Researcher: The target is deoxyribosyltransferase, with this sequence: MPTKHAIISQPMKGVDPDKVKLQREKAETAVRAAGYEPIDTVYEEDFKYDVNNDVVNPALWHMGLALMRLSKAHMIYMCDGWDTTRGCTLEHQAALAFGVDIMYETN

The starting minibinder is: NKHISEEDKKIIAKLREILKKFQGILQKLSKKVFAAGGGSEEAEAYKALIDLIAQLMRIVRHMIRQLQ

Predicted structure:
Amino acid sequence: MPTKHAIISQPMKGVDPDKVKLQREKAETAVRAAGYEPIDTVYEEDFKYDVNNDVVNPALWHMGLALMRLSKAHMIYMCDGWDTTRGCTLEHQAALAFGVDIMYETN
Amino acid sequence: NKHISEEDKKIIAKLREILKKFQGILQKLSKKVFAAGGGSEEAEAYKALIDLIAQLMRIVRHMIRQLQ
């Protein structure tokens, strides 16, 4: 059976790093229990956009990267607080628009 | 550490059950948004309902934390 992948959509800005870590661990547990493997090993090589200095809006570029990662996933898991941040809200709207399966944190 | 009464434990369990029901509703609504198609009045109505339920879920989770 092919591995099913999931994106974890998690509020990061302004949140205590320890709380972010705990929320991520809970999300990964829930995602794996649902039969998916989280996508978390591909982050670093995609952050070198600034080499060419052709990016006008870095925040929008990062959002584009998030959507590219989402295109590789069968499901997106929305962490508590997702509806209070621009990034998670945009990921959620993309999932709605393009029919990506959505799971929501209940724990 | 807070001592949780048996009555508060029962309330927490019911609140967690409500969260699970809300997740089920949100999953159904998300499929309805996709099926209705982008830009339709129907899709916009479902998205508005999703936003309201998401807010309710945050309130319920806050209440659980207050009891713990």

Modeller: None of these binders has been made or tested, so all structures and binding effects are predictions.

Researcher: Does the binder edit Q23N tend to improve or spoil binding?

Modeller: It tends to spoil predicted binding. Like the glutamine, binder Asn23 touches target Tyr104 and Thr106 and hydrogen-bonds to the Tyr104 backbone. However, binder Gln27 loses its bond to the target Ile102 backbone, and binder Arg61 trades its salt bridge with target Glu105 for a backbone bond while releasing target Asn107. The shorter side chain may unsettle other contacts in this pose.

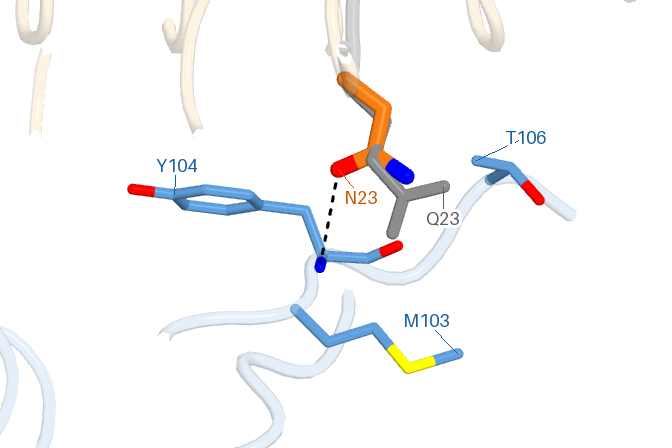
Q23N beside target Met103, Tyr104 and Thr106, with the old side chain gray, the new one orange and target residues blue. Only one of the repeated predictions is pictured each time, with dashes for its possible hydrogen bonds; the discussion ignores those that don't recur across predictions.

Researcher: Is the variant with F34Y and R58H a poorer binder than the running best?

Modeller: Yes, it is predicted to be poorer. Binder Phe34 originally rests on target Ala97, Phe98 and Gly99, and binder Arg58 pairs with target Asp83. Histidine, shorter and mostly uncharged, probably replaces that arginine badly, but the variant cannot be placed reliably and neither edit is isolated.

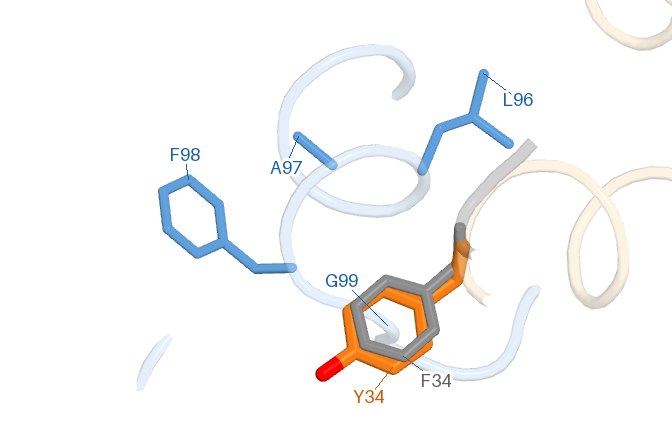
F34Y with target Leu96, Ala97, Phe98 and Gly99.

Researcher: Does combining F34Y, R58T and R65L outperform the running best?

Modeller: No, it is expected to underperform. The binder shifts, bringing its Tyr34 against target Asp101. Binder Thr58 only grazes target Asp83, and binder Leu65 makes no lasting contact. Losing both arginines' salt bridges, to target Asp83 and Asp80, is a plausible cost.

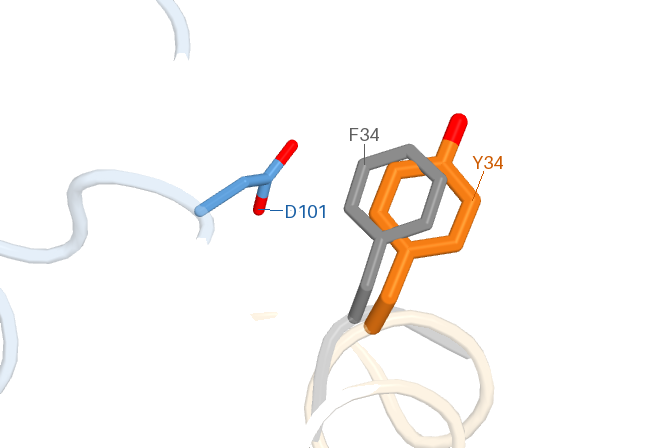
F34Y near target Asp101, with the old binder overlaid on the new pose.

Researcher: Do L19M, L26Y and S30D together favor or disfavor binding?

Modeller: They strongly disfavor predicted binding, and no dependable pose emerges. Beforehand, binder Leu19 meets target Thr106, binder Leu26 meets target Tyr104, and binder Ser30 brushes target Leu96, Ile102 and Tyr104. A bulky ring or a charge may fit poorly against this largely hydrophobic patch.

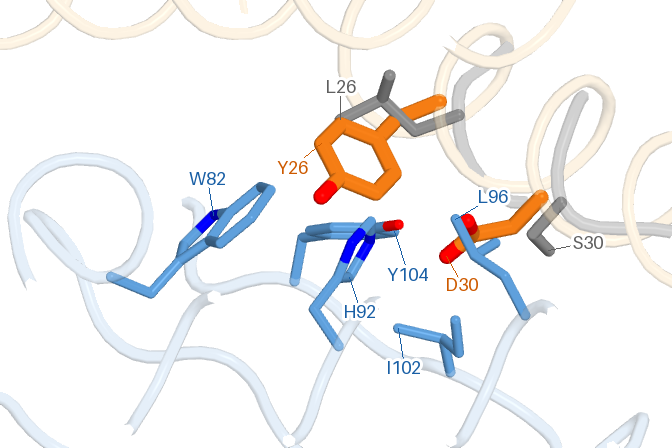
S30D and L26Y overlaid on the earlier pose, with target Trp82, Leu96, Ile102 and Tyr104.

Researcher: Is K20R deleterious to binding?

Modeller: No, it is predicted to be neutral. Lysine and arginine are both long and positive, and either lies against target Thr106. The edit is not kept.

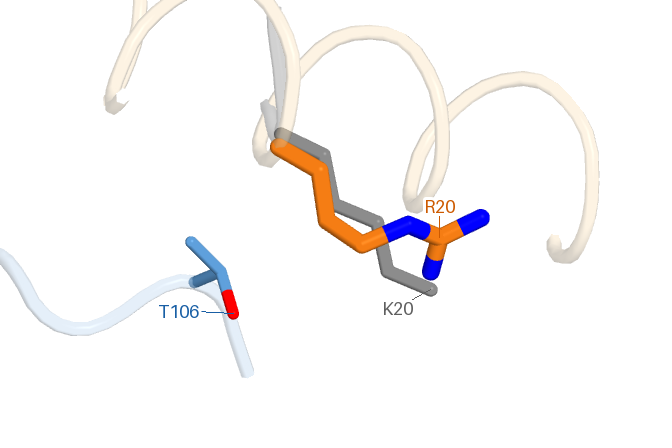
K20R beside target Thr106.

Researcher: After Q23N, F34K and A54I, does binding go down?

Modeller: No, computed binding stays about level. In a shifted pose, binder Asn23 bonds to the backbone of target Glu105 instead of Tyr104, binder Lys34 forms a salt bridge with target Asp101, and binder Ile54 rests on target Trp82. Binder Arg58 loses its salt bridge to target Asp83. Gains and losses may cancel, and none of the edits is kept.

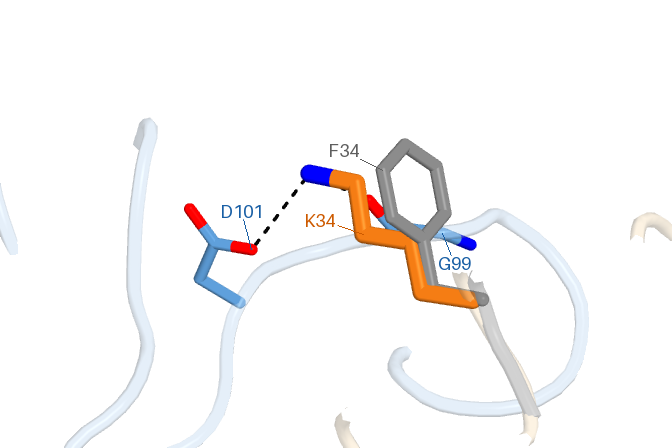
F34K with target Gly99 and Asp101, the old binder overlaid on the new pose.

Researcher: Does G24R improve or spoil binding?

Modeller: It seems to do neither in the predictions. Neither glycine nor arginine holds a contact with the target here, although binder Arg61 loses its bond to the target Asn107 backbone. The starting design remains the running best.

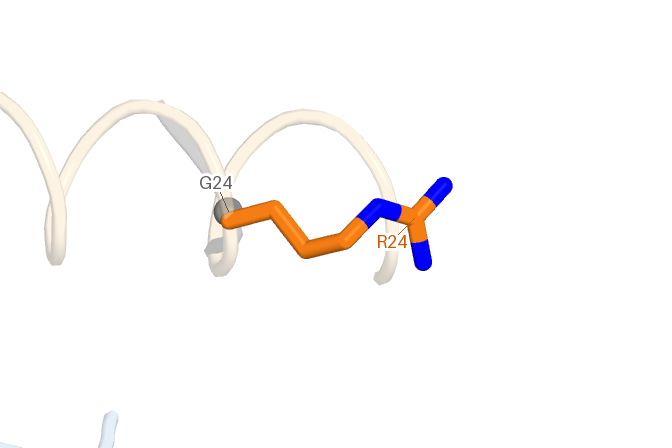
G24R, with no target residue near enough to draw.

Researcher: Is the variant with L19I and L56K a poorer binder?

Modeller: No, it is predicted to be better, and it becomes the running best. Binder residue 19 leaves target Thr106 and just brushes target Asp80, while binder position 56 has no steady contact before or after. The pose shifts: binder Arg16 pairs with target Asp80, binder Leu26 reaches target Trp82, and binder Gln23 hydrogen-bonds to that tryptophan instead of the target Tyr104 backbone. The benefit probably comes from this reseating, though neither edit can be credited alone.

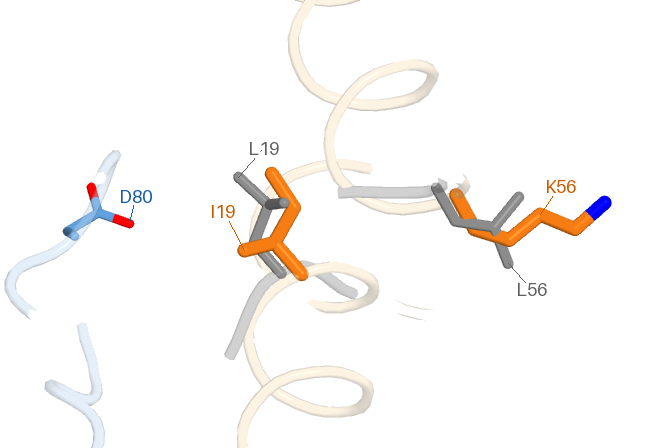
L19I and L56K with target Asp80, the old binder overlaid on the new pose.

Researcher: Is it correct that adding A54I outperforms the running best?

Modeller: Correct, it does in predicted binding, and it is carried forward. Alanine scarcely reaches target Trp82 and Asp83, whereas isoleucine sits against the tryptophan. Binder Arg58 also gains a hydrogen bond to target Thr89 while losing its packing against target Asp83. A larger hydrophobic side chain probably covers the indole ring better, a benefit that the companion edits or different background may have masked earlier.

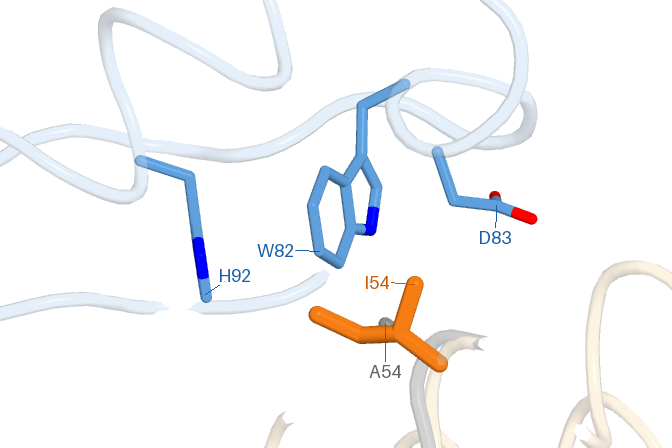
A54I with target Trp82, Asp83 and His92.

Researcher: Does Q27T favor or disfavor binding?

Modeller: It disfavors modelled binding. Binder Gln27 hydrogen-bonds to the backbone of target Ile102 and Tyr104, whereas threonine makes only glancing contact with Tyr104. Binder Leu26 also slips off target Trp82. Glutamine's amide can both donate and accept hydrogen bonds along a strand, and threonine seems too short to substitute.

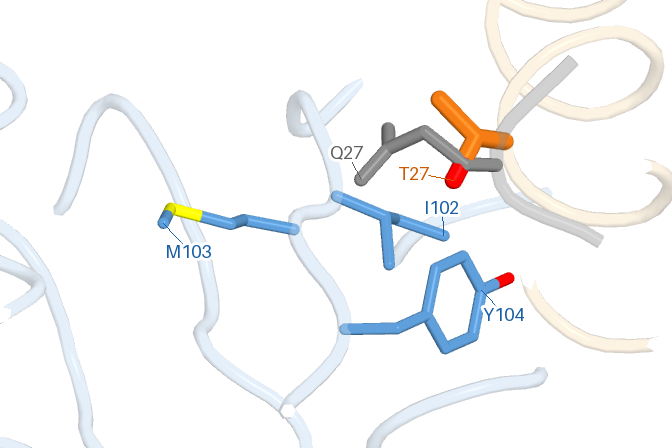
Q27T beside target Ile102, Met103 and Tyr104.

Researcher: Is K20R deleterious on the present running best?

Modeller: No, it is computed to be neutral and is left out. Arginine simply takes over lysine's contact with target Thr106.

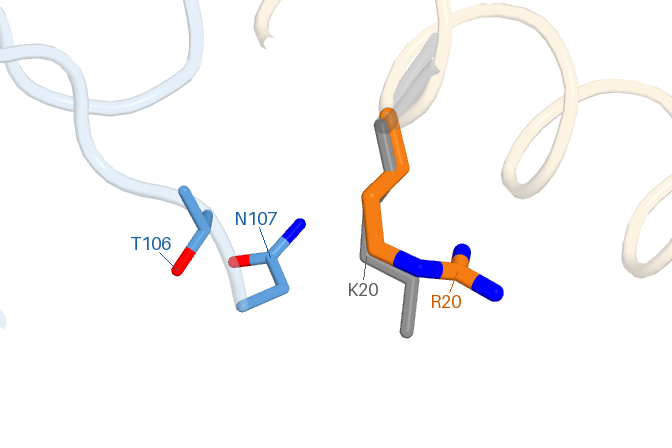
K20R with target Thr106 and Asn107.

Researcher: Does binding go down after L26Y alone?

Modeller: Yes, predicted binding drops steeply. Binder Leu26 nestles against target Trp82 and Tyr104, and with tyrosine there is no trustworthy pose. The larger, polar-tipped ring probably does not fit. This edit might also account for the earlier drop when it came with L19M and S30D.

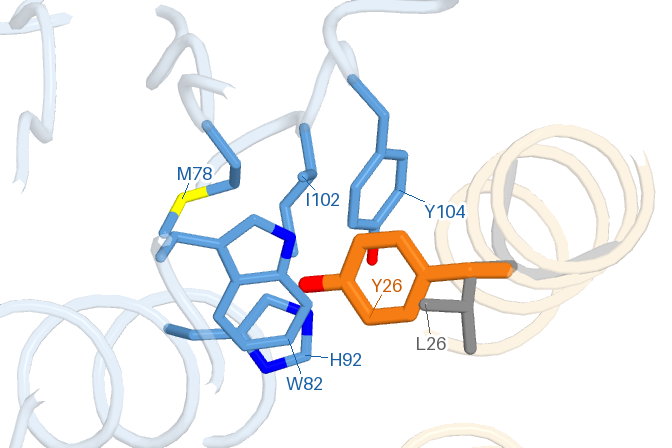
L26Y overlaid on the earlier pose, with target Met78, Trp82, His92, Ile102 and Tyr104.

Researcher: Do Q27W and R61M tend to improve or spoil binding?

Modeller: They are expected to spoil it. Binder Trp27 lies against target Asp101, without glutamine's bonds to the strand. Binder Met61 touches target Thr106, giving up arginine's salt bridges to target Asp80 and Asp83. The pose moves, and binder Gln23 and Leu26 both leave target Trp82. The new contacts apparently cannot repay the loss of those polar anchors.

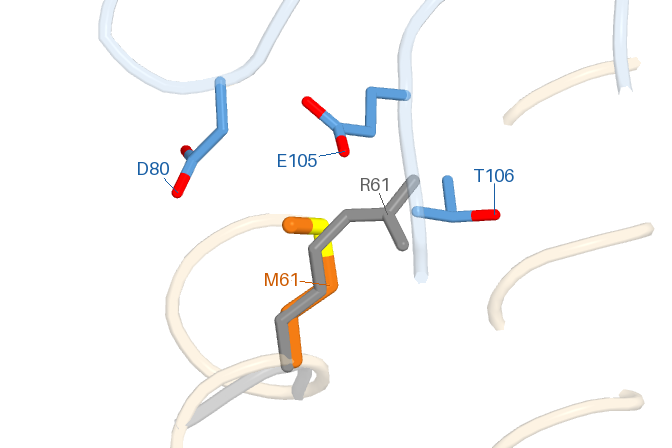
R61M with target Asp80, Glu105 and Thr106, the old binder overlaid on the new pose.

Researcher: Is the G38A variant a poorer binder than the running best?

Modeller: No, it is predicted to be equivalent, and it is not kept. Glycine in the binder's loop skims target Leu96 and Ala97, while alanine meets target Phe98. One methyl group probably buries too little surface to matter.

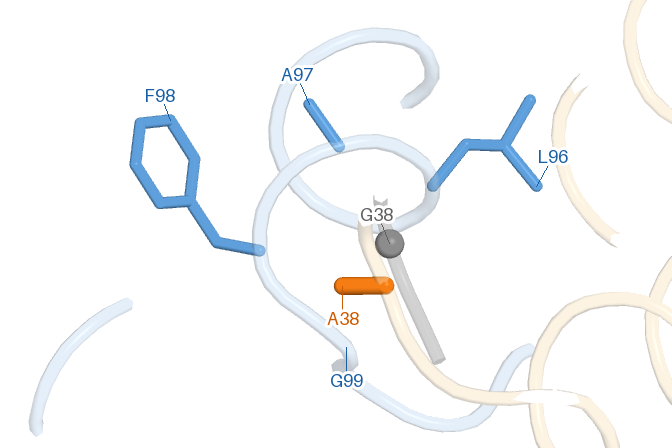
G38A near target Leu96, Ala97, Phe98 and Gly99.

Researcher: Does the variant with K31I, R58L and R61E outperform the running best?

Modeller: No, it is predicted to underperform by a wide margin, and its placement is uncertain. In the running best, binder Lys31 pairs with target Asp101, binder Arg58 bonds to target Thr89 and the Asp83 backbone, and binder Arg61 pairs with target Asp80 and Asp83. Removing these positive charges and adding a negative one likely makes a poor match for so acidic a surface.

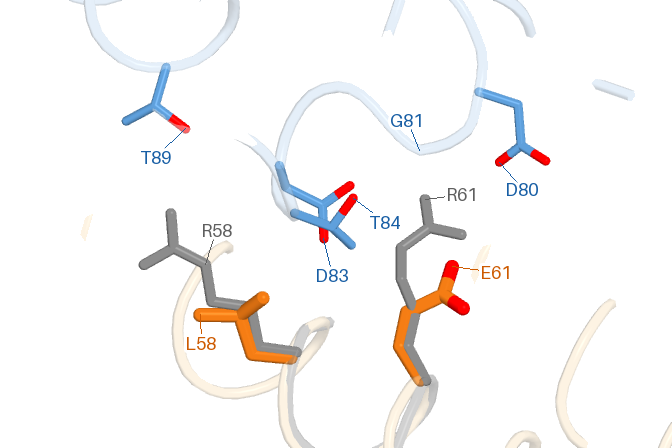
R61E and R58L overlaid on the earlier pose, with target Asp80, Asp83, Thr84 and Thr89.

Researcher: Do L15Y, G24R and I59A together favor or disfavor binding?

Modeller: They favor predicted binding, and all three enter the running best. Binder Arg24 reaches target Thr106, where glycine made no steady contact, while binder positions 15 and 59 stay off the interface. Binder Met57 gains contact with target Trp82 as binder Leu26 loses it, and binder Arg58 settles against target Asp83. The edits away from the interface may adjust how the helices sit. G24R alone was neutral on the starting design, so the credit belongs to the set.

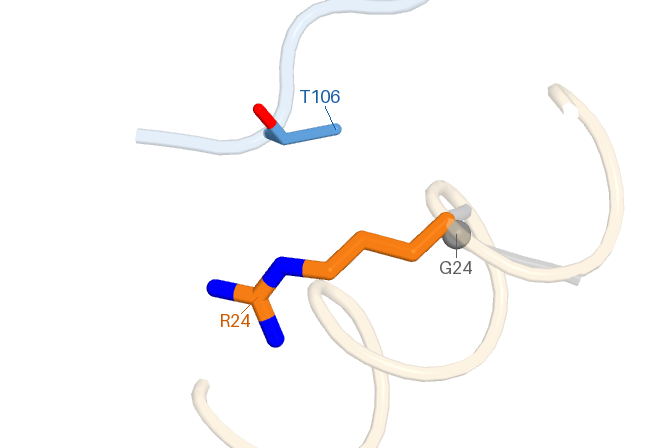
G24R beside target Thr106.

Researcher: Are F34K and K47L deleterious to binding?

Modeller: No, the pair is modelled as neutral and is not kept. Binder Phe34 covers target Gly99, Val100 and Asp101, while lysine there bonds to the Gly99 backbone and pairs with Asp101. But binder Lys31 loses its own bridge to that aspartate, so one charge pair may merely replace another. Binder position 47 touches target Leu96 either way, though binder Val33 loses that contact.

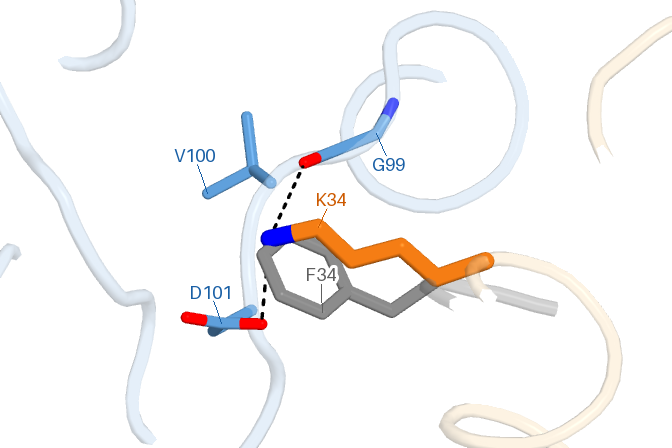
F34K with target Gly99, Val100 and Asp101.

Researcher: After Q23N and G38A, does binding go down?

Modeller: No, predicted binding stays level, and the running best is unchanged. Binder Asn23 still touches target Tyr104 but bonds to the target Glu105 backbone instead of Trp82. Binder Ala38 again meets target Phe98, and binder Arg58 loses its packing against target Asp83. Asparagine's cost seems to depend on its setting.

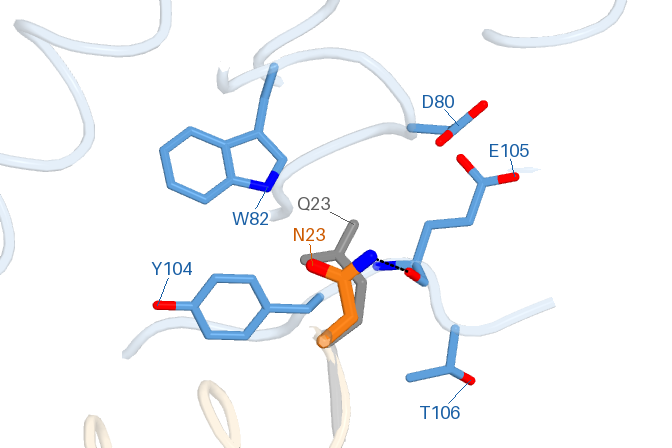
Q23N with target Asp80, Trp82, Tyr104, Glu105 and Thr106.

Researcher: Does K20R improve or spoil binding on this running best?

Modeller: It seems to do neither in the predictions, so lysine stays. Arginine keeps the contact with target Asn107 and adds target Thr106, but binder Met57 and Arg58 lose their packing against target Trp82 and Asp83, respectively.

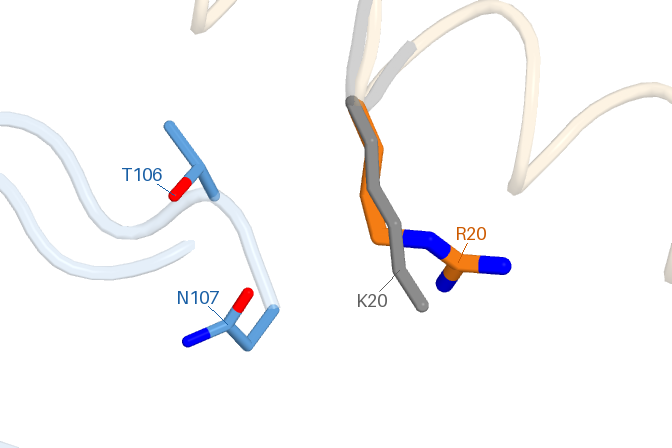
K20R beside target Thr106 and Asn107.

Researcher: Which design is best overall?

Modeller: The one carrying L15Y, L19I, G24R, A54I, L56K and I59A. It is predicted to bind far better than the start, and its interface is modelled with confidence. Its sequence is: NKHISEEDKKIIAKYREIIKKFQRILQKLSKKVFAAGGGSEEAEAYKALIDLIIQKMRAVRHMIRQLQ

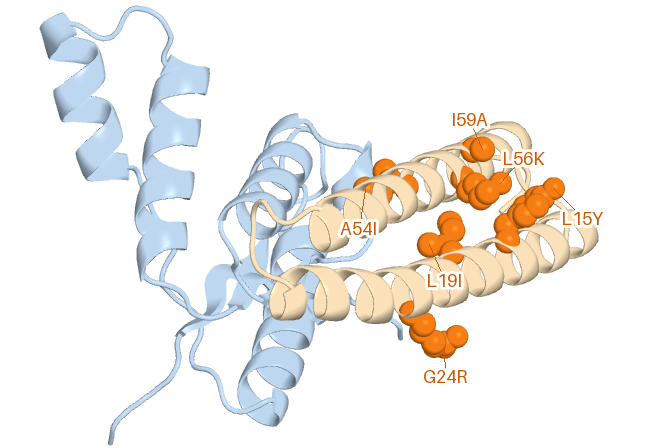
The final complex, with the target pale blue, the binder pale orange and side chains that differ from the start as orange spheres.

Researcher: What does this target want from a binder?

Modeller: The predictions favor well-fitted hydrophobic side chains: binder Ile54 and Met57 on target Trp82, binder Leu26 on target Tyr104, and binder Val33 and Ile50 on target Leu96. Of these, Ile54 has a gain shown by a single edit. They also favor long amides, with binder Gln27 bonding to the backbone of target Ile102 and Tyr104 and, less strictly, binder Gln23 bonding to target Trp82.

Around these, they favor positive side chains facing the target's aspartates: binder Arg16 and Arg61 at target Asp80, binder Arg58 and Arg61 at target Asp83, and binder Lys31 at target Asp101. The binder tolerates arginine at 20, alanine at 38, and lysine at 34 together with leucine at 47.

The predictions argue most directly against tyrosine at binder position 26 and threonine at 27. From combined edits only, they also discourage aspartate in place of the small binder Ser30 and removing or reversing the positive charges that face the target.